# Mutating a nanobody against a chagasin domain protein

The starting design is a nanobody modelled against the strands of a proteinase inhibitor I42 chagasin domain-containing protein from Planctomycetota.

Target, possibly one domain of the protein: MKIVLFTLCQAANIDIKNNLNILGAFDMITAAKVPAVYSCTLVLKMRFDKRDEGKKIFRISFIDADGKKLLPSLENEFFVAIPGGSSFCCMNFISPIQNLQLNRYGNYSIDFSIDGALVWSFELVVTEAKKTT

Starting nanobody: QVQLQESGGGLVQAGGSLRLSCAVSGSSFSFYSMDWYRQAPGKQRELVASLPAGKPPKYADSVKGRFTITRDNAKNTVYLQMNSLKPEDTAVYYCHAALQVYLQGLRGFDYWGQGTQVTVSS

This is the structural model for those sequences.
């Protein structure tokens, strides 16, 4: 399997042709102070082939600047089915993230695993908004 | 696994108030729609209040202006403030969580608490 796209954004949806619409993709947050509360959307596009067919378990972990989990991981089952006559399929993932508490500045990560194996690590940078003198 | 535990139920006089709590463990409810349902004896379970991910709260017409759903992310807890209680509000109140993820082939789940009894006397 392959990650085609992995981003945070302000909003996302899917059109009638199963294409992603992504508004306001970002990988950096500037905050005047911490702790800061932030709400956003996580978007992935994944490509699976015939070898990937069957039940999968995804896990999404939010890791803070000190390597600690920000919140309990999201884990769930999904099923991959490749349509007859096709060698692969693309699958979209869209999840809201409500009221994420960012307790410090630094580099955070969003780690995506399938069946216990890390597939992708997305870096989120949280920086201080500085006053100009 | 997500687990939901209700508390704050009890006996109250008509016109009184109660605050129900739902503690969420095993996951952050950042990914979930959080709802309150109730079931009176001999009736079907009905939606009372809903707090969808990223959307304003929704309420049943029967609780219009009297009930308020809120969440406290630091405590991972959802509340139902029930004011101006009526005997018709007597029921077991259930907390409910529904995963708000779009993914083709997802075996999404909802989760239910065990319920807390609310009894409103005349």
């Amino acid at each position: 399997m392959k990650i085609v796209l992995f981003t945070l954004c302000q909003a996302a949806n899917i059109d009638i042709k199963n294409n992603l619409n992504i508004l306001g993709a970002f990988d950096m947050i500037t905050a005047a102070k911490v702790p800061a509360v932030y709400s956003c959307t996580l978007v992935l596009k994944m490509r699976f082939d015939k070898r990937d067919e069957g039940k999968k378990i995804f896990r999404i972990s939010f890791i803070d600047a000190d390597g600690k989990k920000l919140l309990p991981s999201l884990e769930n089952e999904f099923f991959v089915a490749i349509p007859g006559g096709s060698s692969f399929c693309c699958m979209n993932f869209i999840s809201p993230i409500q009221n994420l508490q960012l307790n410090r500045y630094g580099n955070y990560s969003i780690d995506f695993s399938i069946d216990g194996a890390l597939v992708w690590s997305f870096e989120l940078v949280v920086t201080e908004a500085k006053k100009t003198t | 696994q997500v687990q939901l535990q209700e508390s704050g139920g009890g006996l109250v006089q008509a016109g009184g108030s109660l605050r129900l709590s739902c503690a969420v463990s095993g996951s952050s409810f950042s990914f979930y729609s959080m709802d309150w349902y109730r079931q009176a004896p001999g009736k079907q379970r009905e939606l009372v209040a809903s707090l969808p991910a990223g959307k304003p709260p929704k309420y049943a017409d029967s609780v219009k202006g009297r009930f308020t759903i809120t969440r406290d992310n630091a405590k991972n807890t959802v509340y139902l403030q029930m004011n101006s209680l009526k005997p018709e509000d007597t029921a077991v109140y259930y907390c409910h969580a529904a995963l708000q993820v779009y993914l083709q082939g997802l075996r999404g789940f909802d989760y239910w608490g065990q319920g807390t009894q609310v009894t409103v006397s005349s």

Numbering runs sequentially along each chain, not by an antibody scheme. The binder's CDR3 forms backbone hydrogen bonds with target E77, F79 and I94 and sets L103 in a hydrophobic patch. CDR1 lies against target F62, L71, L74 and Q98, while CDR2 touches target P96.

Every structure and every effect on binding here comes from computation, not experiment.

## The strand contacts and target Q98

What happens with P52T and Y102V? Binder P52 has no stable contact; Y102 rests against target I14 and N92 and pairs backbones with I94.

Prediction: The pair is expected to help and becomes the baseline. V102 keeps the backbone bond, so the aromatic ring seems dispensable. T52 only grazes target Q98, but binder S30, Y32 and R71 gain hydrogen bonds to it, which may explain the improvement.

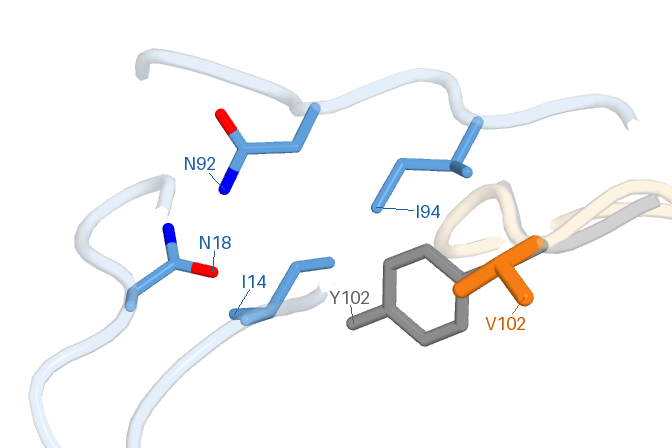
Y102V, with the old side chain gray, the new one orange, and target I14, N92 and I94 blue. Here and below, any dashes link polar atoms that lie close in one sampled model; the description keeps to bonds found in a majority of the models.

How do L103S, G105I and F109L fare? Binder L103 nestles against target F58, F78 and F93, G105 pairs backbones with target F79, and F109 touches target N76.

Prediction: They are expected to hurt badly, and no reliable pose emerges. Serine probably suits the aromatic patch poorly, and isoleucine may not fit where glycine does.

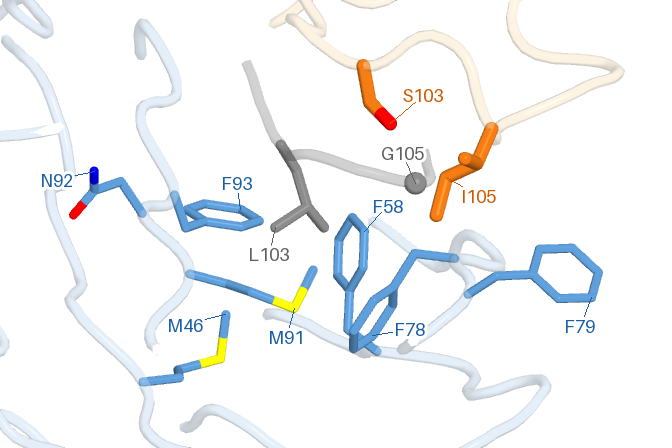
L103S and G105I, overlaid on the earlier pose beside target F58, F78, F79 and F93.

What about S30G with V101A? Binder S30 holds target Q98 through both backbone and side chain, and V101 touches target F93.

Prediction: Predicted affinity is lower. G30 keeps only the backbone bonds, while A101 contacts target F93 and S95. Either smaller side chain may fill its space less well.

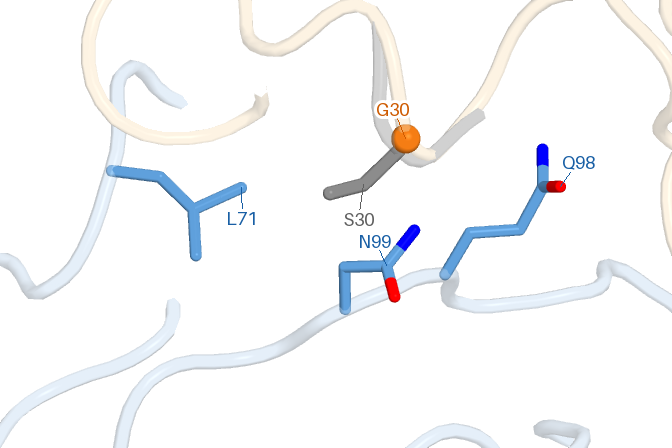
S30G near target L71, Q98 and N99.

What follows from S28T, L106Q and R107L? Binder S28 touches target L71, and L106 touches target N76. R107 bonds through its backbone to target N76 and E77 and forms a salt bridge with E77.

Prediction: The predicted effect is strongly negative. The candidate cannot be placed with confidence. Leucine cannot form the salt bridge, but any of the three mutations could be responsible.

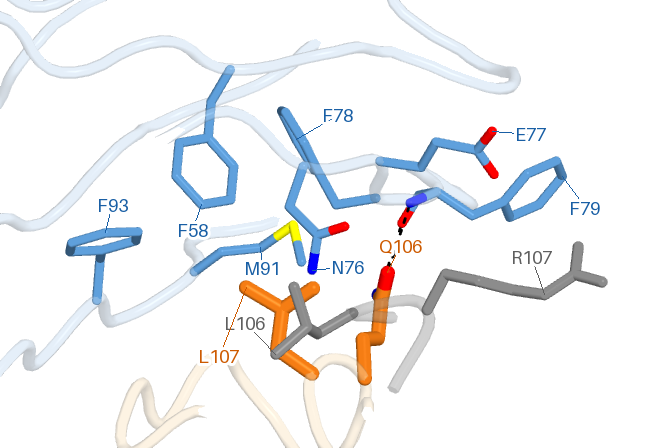
L106Q and R107L beside target N76, E77, F78 and F79.

What do L103Y and G105R do? They replace the leucine in the target's aromatic patch and the glycine paired with target F79.

Prediction: They are predicted to be severely damaging, leaving the pose uncertain. Both add bulk and polarity, which may disrupt a close fit against the strands.

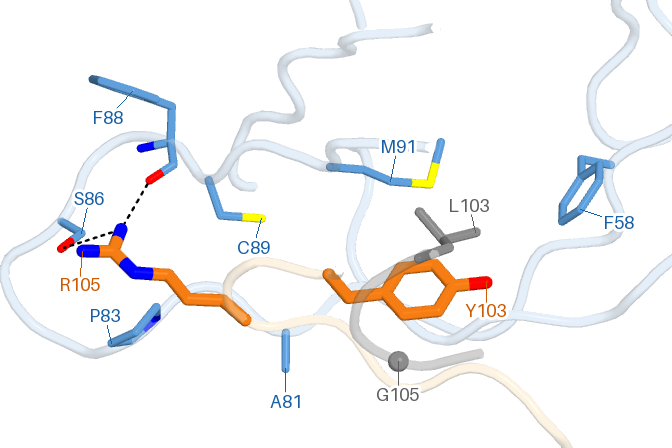
L103Y and G105R with target F58, F88 and M91.

## CDR1 and the surface around target L74

How does the baseline respond to S27N, S30I and F109T? Binder S27 brushes target P72 and S73, S30 bonds to target Q98, and F109 touches target N76.

Prediction: Predicted affinity is higher, and all three mutations carry forward. N27 meets target L74 and hydrogen-bonds to the E75 backbone. I30 keeps its backbone bonds to target Q98 and reaches L71, while T109 has no lasting contact. The added CDR1 packing on leucines plausibly outweighs that loss.

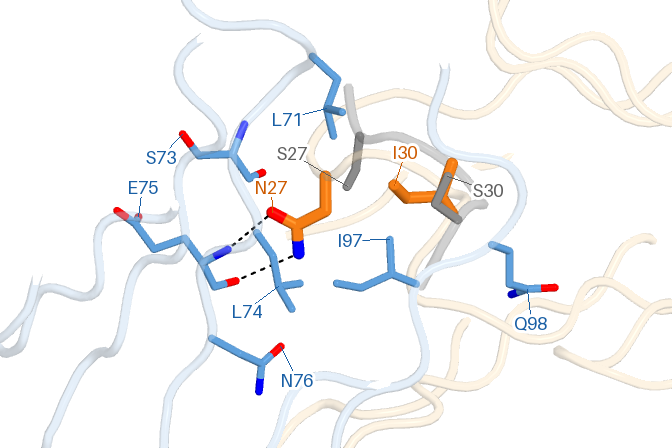
S30I and S27N beside target L71, L74, E75 and Q98.

What comes of I30E with T52A? Binder I30 lies against target L71 and Q98, and T52 skims Q98.

Prediction: The pair is expected to hurt greatly, and it yields no dependable pose. A charge beside target L71 is a plausible cause, though T52A may contribute.

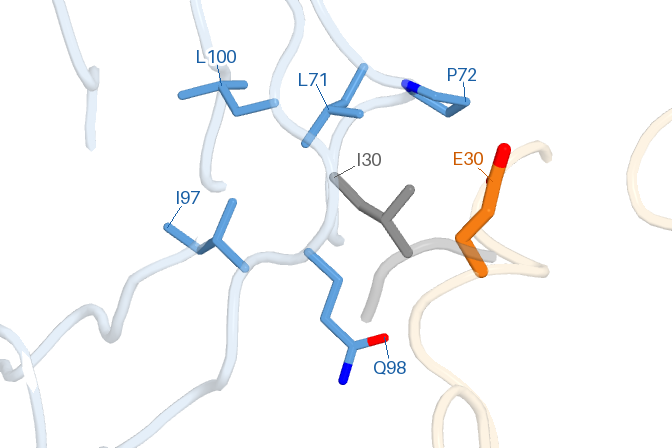
I30E near target L71, I97 and Q98.

How do N27D and L99D affect the interface? Binder N27 touches target L74 and bonds to the E75 backbone; L99 rests on target L74 and N76.

Prediction: Predicted affinity is much lower. D27 keeps its packing but loses the bond, probably because aspartate lacks asparagine's hydrogen-bond donor. D99 trades its packing for a hydrogen bond to target N76, and binder A53 and R107 each lose a backbone bond.

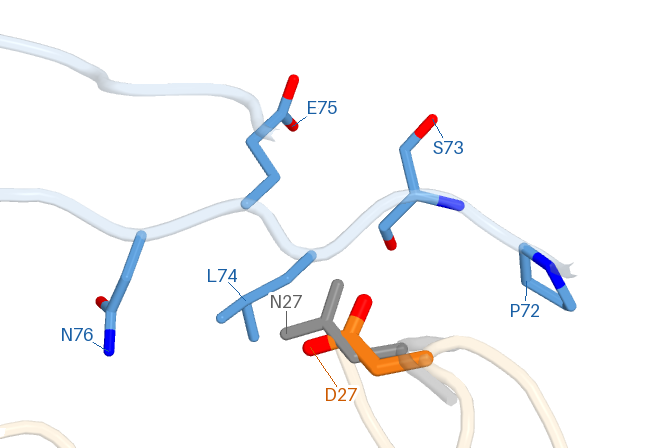
N27D beside target L74, E75 and N76.

What about F31I, Y32F and L99K? All three original residues touch target L74. F31 also meets target F62, L99 meets target N76, and the Y32 backbone bonds to target Q98.

Prediction: The candidate is predicted to be highly damaging, and its placement is unresolved. Removing a ring and adding a charge may break up the hydrophobic cluster around target L74.

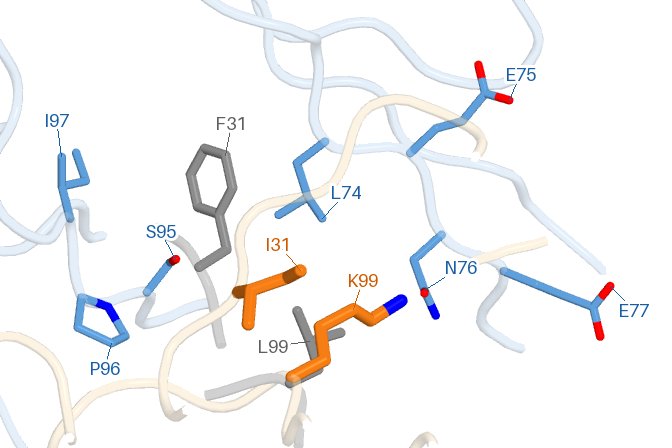
F31I and L99K, overlaid on the earlier pose near target L74, N76 and I97.

## The aromatic patch and target P96

What happens with Q100V and L103F? Binder Q100 leans on target P96, and L103 sits among target F58, F78, M91 and F93.

Prediction: The predicted effect is negative. V100 keeps its contact and F103 additionally reaches target M46 and N92, but binder I30 and Y32 lose their backbone bonds to target Q98. The larger ring may shift the binder at CDR1's expense.

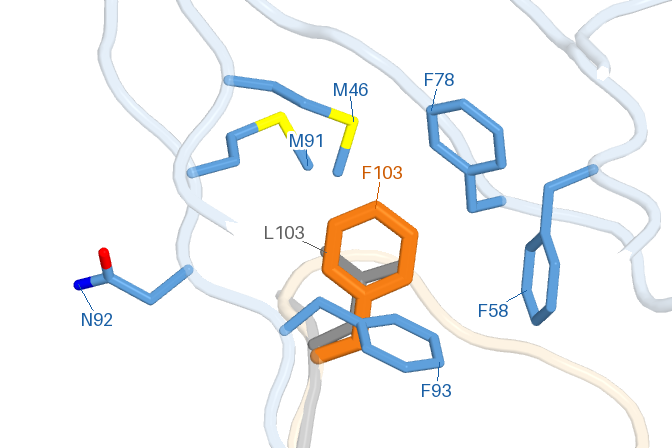
L103F among target M46, F58, F78, M91 and F93.

How do I30F and F31Q fare? Binder I30 touches target L71 and bonds to Q98, while F31 lies against target F62 and L74.

Prediction: They are expected to hurt. F30 adds contact with target N99, but binder positions 30, 32 and 53 lose backbone bonds to target Q98, perhaps through crowding. Q31 retains target L74 but loses the aromatic partner F62.

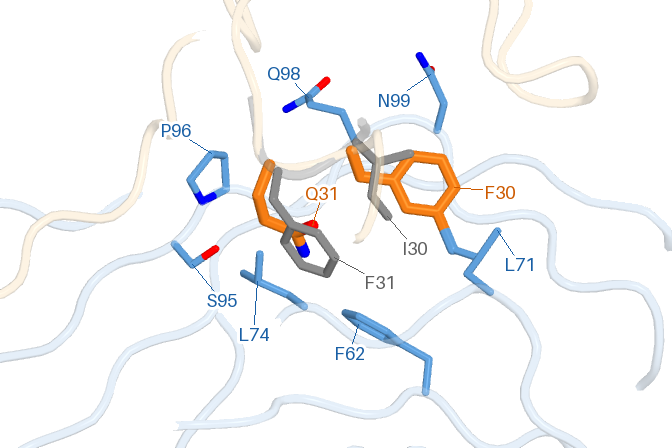
I30F and F31Q near target F62, L71, L74 and Q98.

What follows from A53G, L99P and G108K? Binder A53 touches target P96 and Q98, L99 rests on target L74 and N76, and G108 grazes N76.

Prediction: Predicted affinity is lower. G53 keeps only its backbone bond to target Q98, and neither P99 nor K108 holds a stable contact. Lost nonpolar packing is a likely reason.

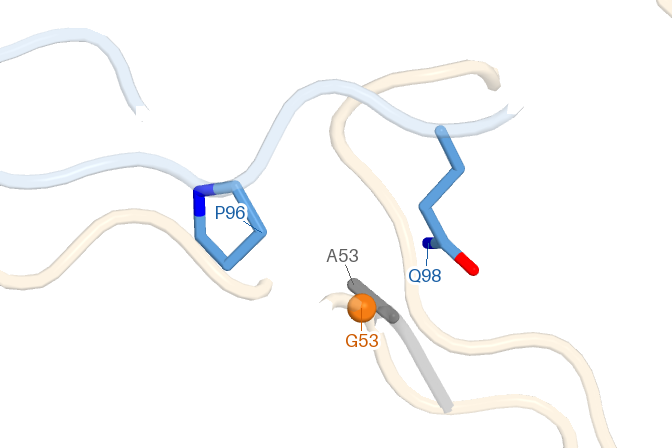
A53G beside target P96 and Q98.

What do Y32Q, Q100I and V101W do? Binder Y32 contacts target L74 and Q98, Q100 touches target P96, and V101 meets target F93 and S95.

Prediction: The predicted effect is sharply negative, with no trustworthy pose. Tryptophan may be too large for the valine site, but no mutation can be singled out.

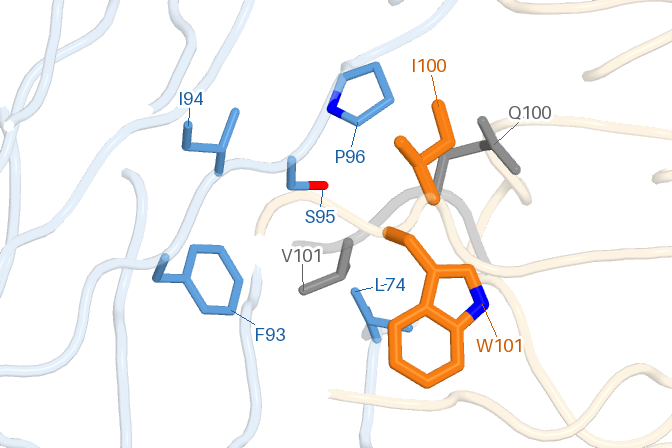
V101W and Q100I, overlaid on the earlier pose near target F93, S95 and P96.

## The edges of the interface

What comes of G54Y with R107I? Binder G54 has no stable contact; R107 now rests on target F79 and bonds through its backbone to N76 and E77.

Prediction: The pair is predicted to be advantageous and joins the baseline. Y54 hydrogen-bonds to target T41 and lies against P96. I107 preserves the backbone bonds and contacts target K55, E77 and F78. Either may supply the gain, and a positive charge at binder position 107 appears unnecessary.

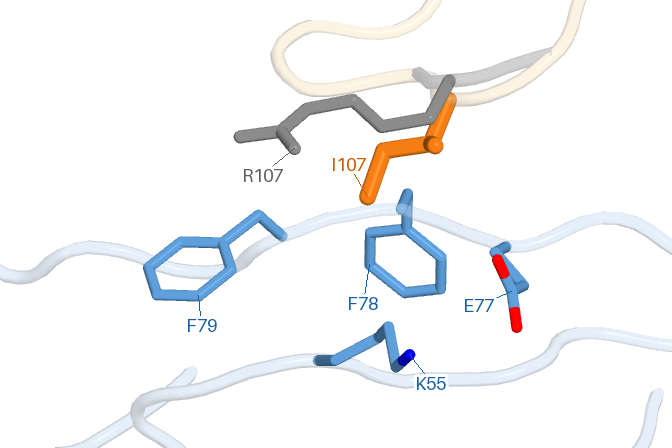
R107I beside target K55, E77, F78 and F79.

What about S28V with Y54M? Binder S28 touches target L71 and P72 and pairs backbones with S73, while Y54 engages target T41 and P96.

Prediction: The pair is expected to hurt. V28 retains only target P72, and M54 merely brushes target Q98. Binder N27 and Y32 also lose contact with target L74. A looser CDR1 and the missing tyrosine ring and hydroxyl could both matter.

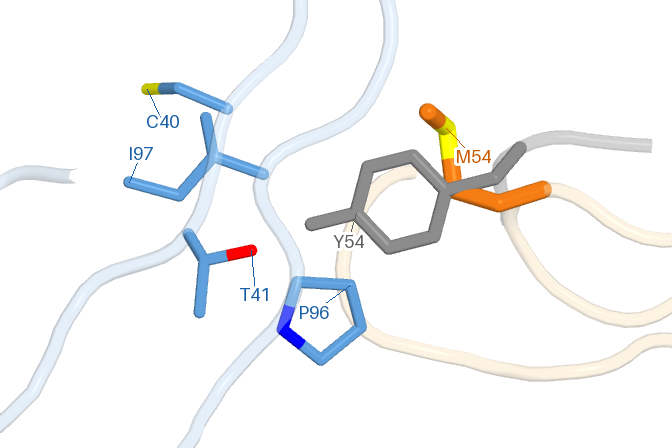
Y54M near target T41 and P96.

## What this target wants from a binder

The best design carries S27N, S30I, P52T, G54Y, Y102V, R107I and F109T, and its predicted affinity is much higher than the starting design's.

Final nanobody: QVQLQESGGGLVQAGGSLRLSCAVSGNSFIFYSMDWYRQAPGKQRELVASLTAYKPPKYADSVKGRFTITRDNAKNTVYLQMNSLKPEDTAVYYCHAALQVVLQGLIGTDYWGQGTQVTVSS

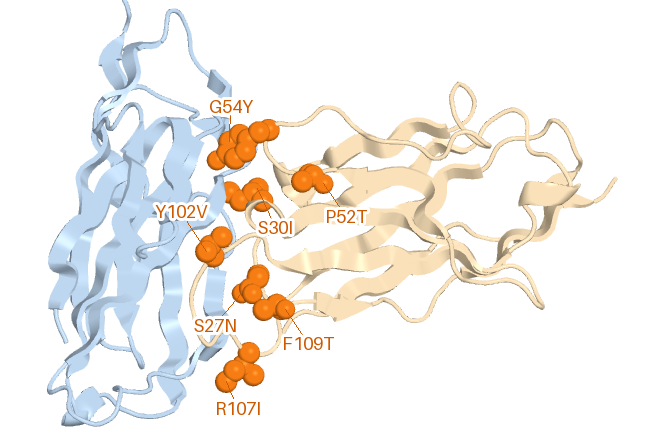
The final complex, with the target pale blue, the binder pale orange and the mutated side chains as orange spheres.

The predictions favor a CDR3 whose backbone pairs with target I94, F79 and E77, here through V102, G105 and I107. They favor moderate aliphatic side chains at binder positions 30, 99, 101 and 103, and aromatic ones at 31 and 32 against target L74. Hydrogen bonds to target Q98 from binder I30, Y32, A53 and R71 appear worth preserving. At the edges, the preferred design has a hydrogen-bond donor at binder position 27, serine at 28 and tyrosine at 54.

The predictions disfavor candidates with acidic residues at binder positions 27 or 30, charge or proline at 99, serine at 103, large rings at 30, 101 or 103, or bulk at 105. Because the mutations come in groups, each preference for a single position remains an inference.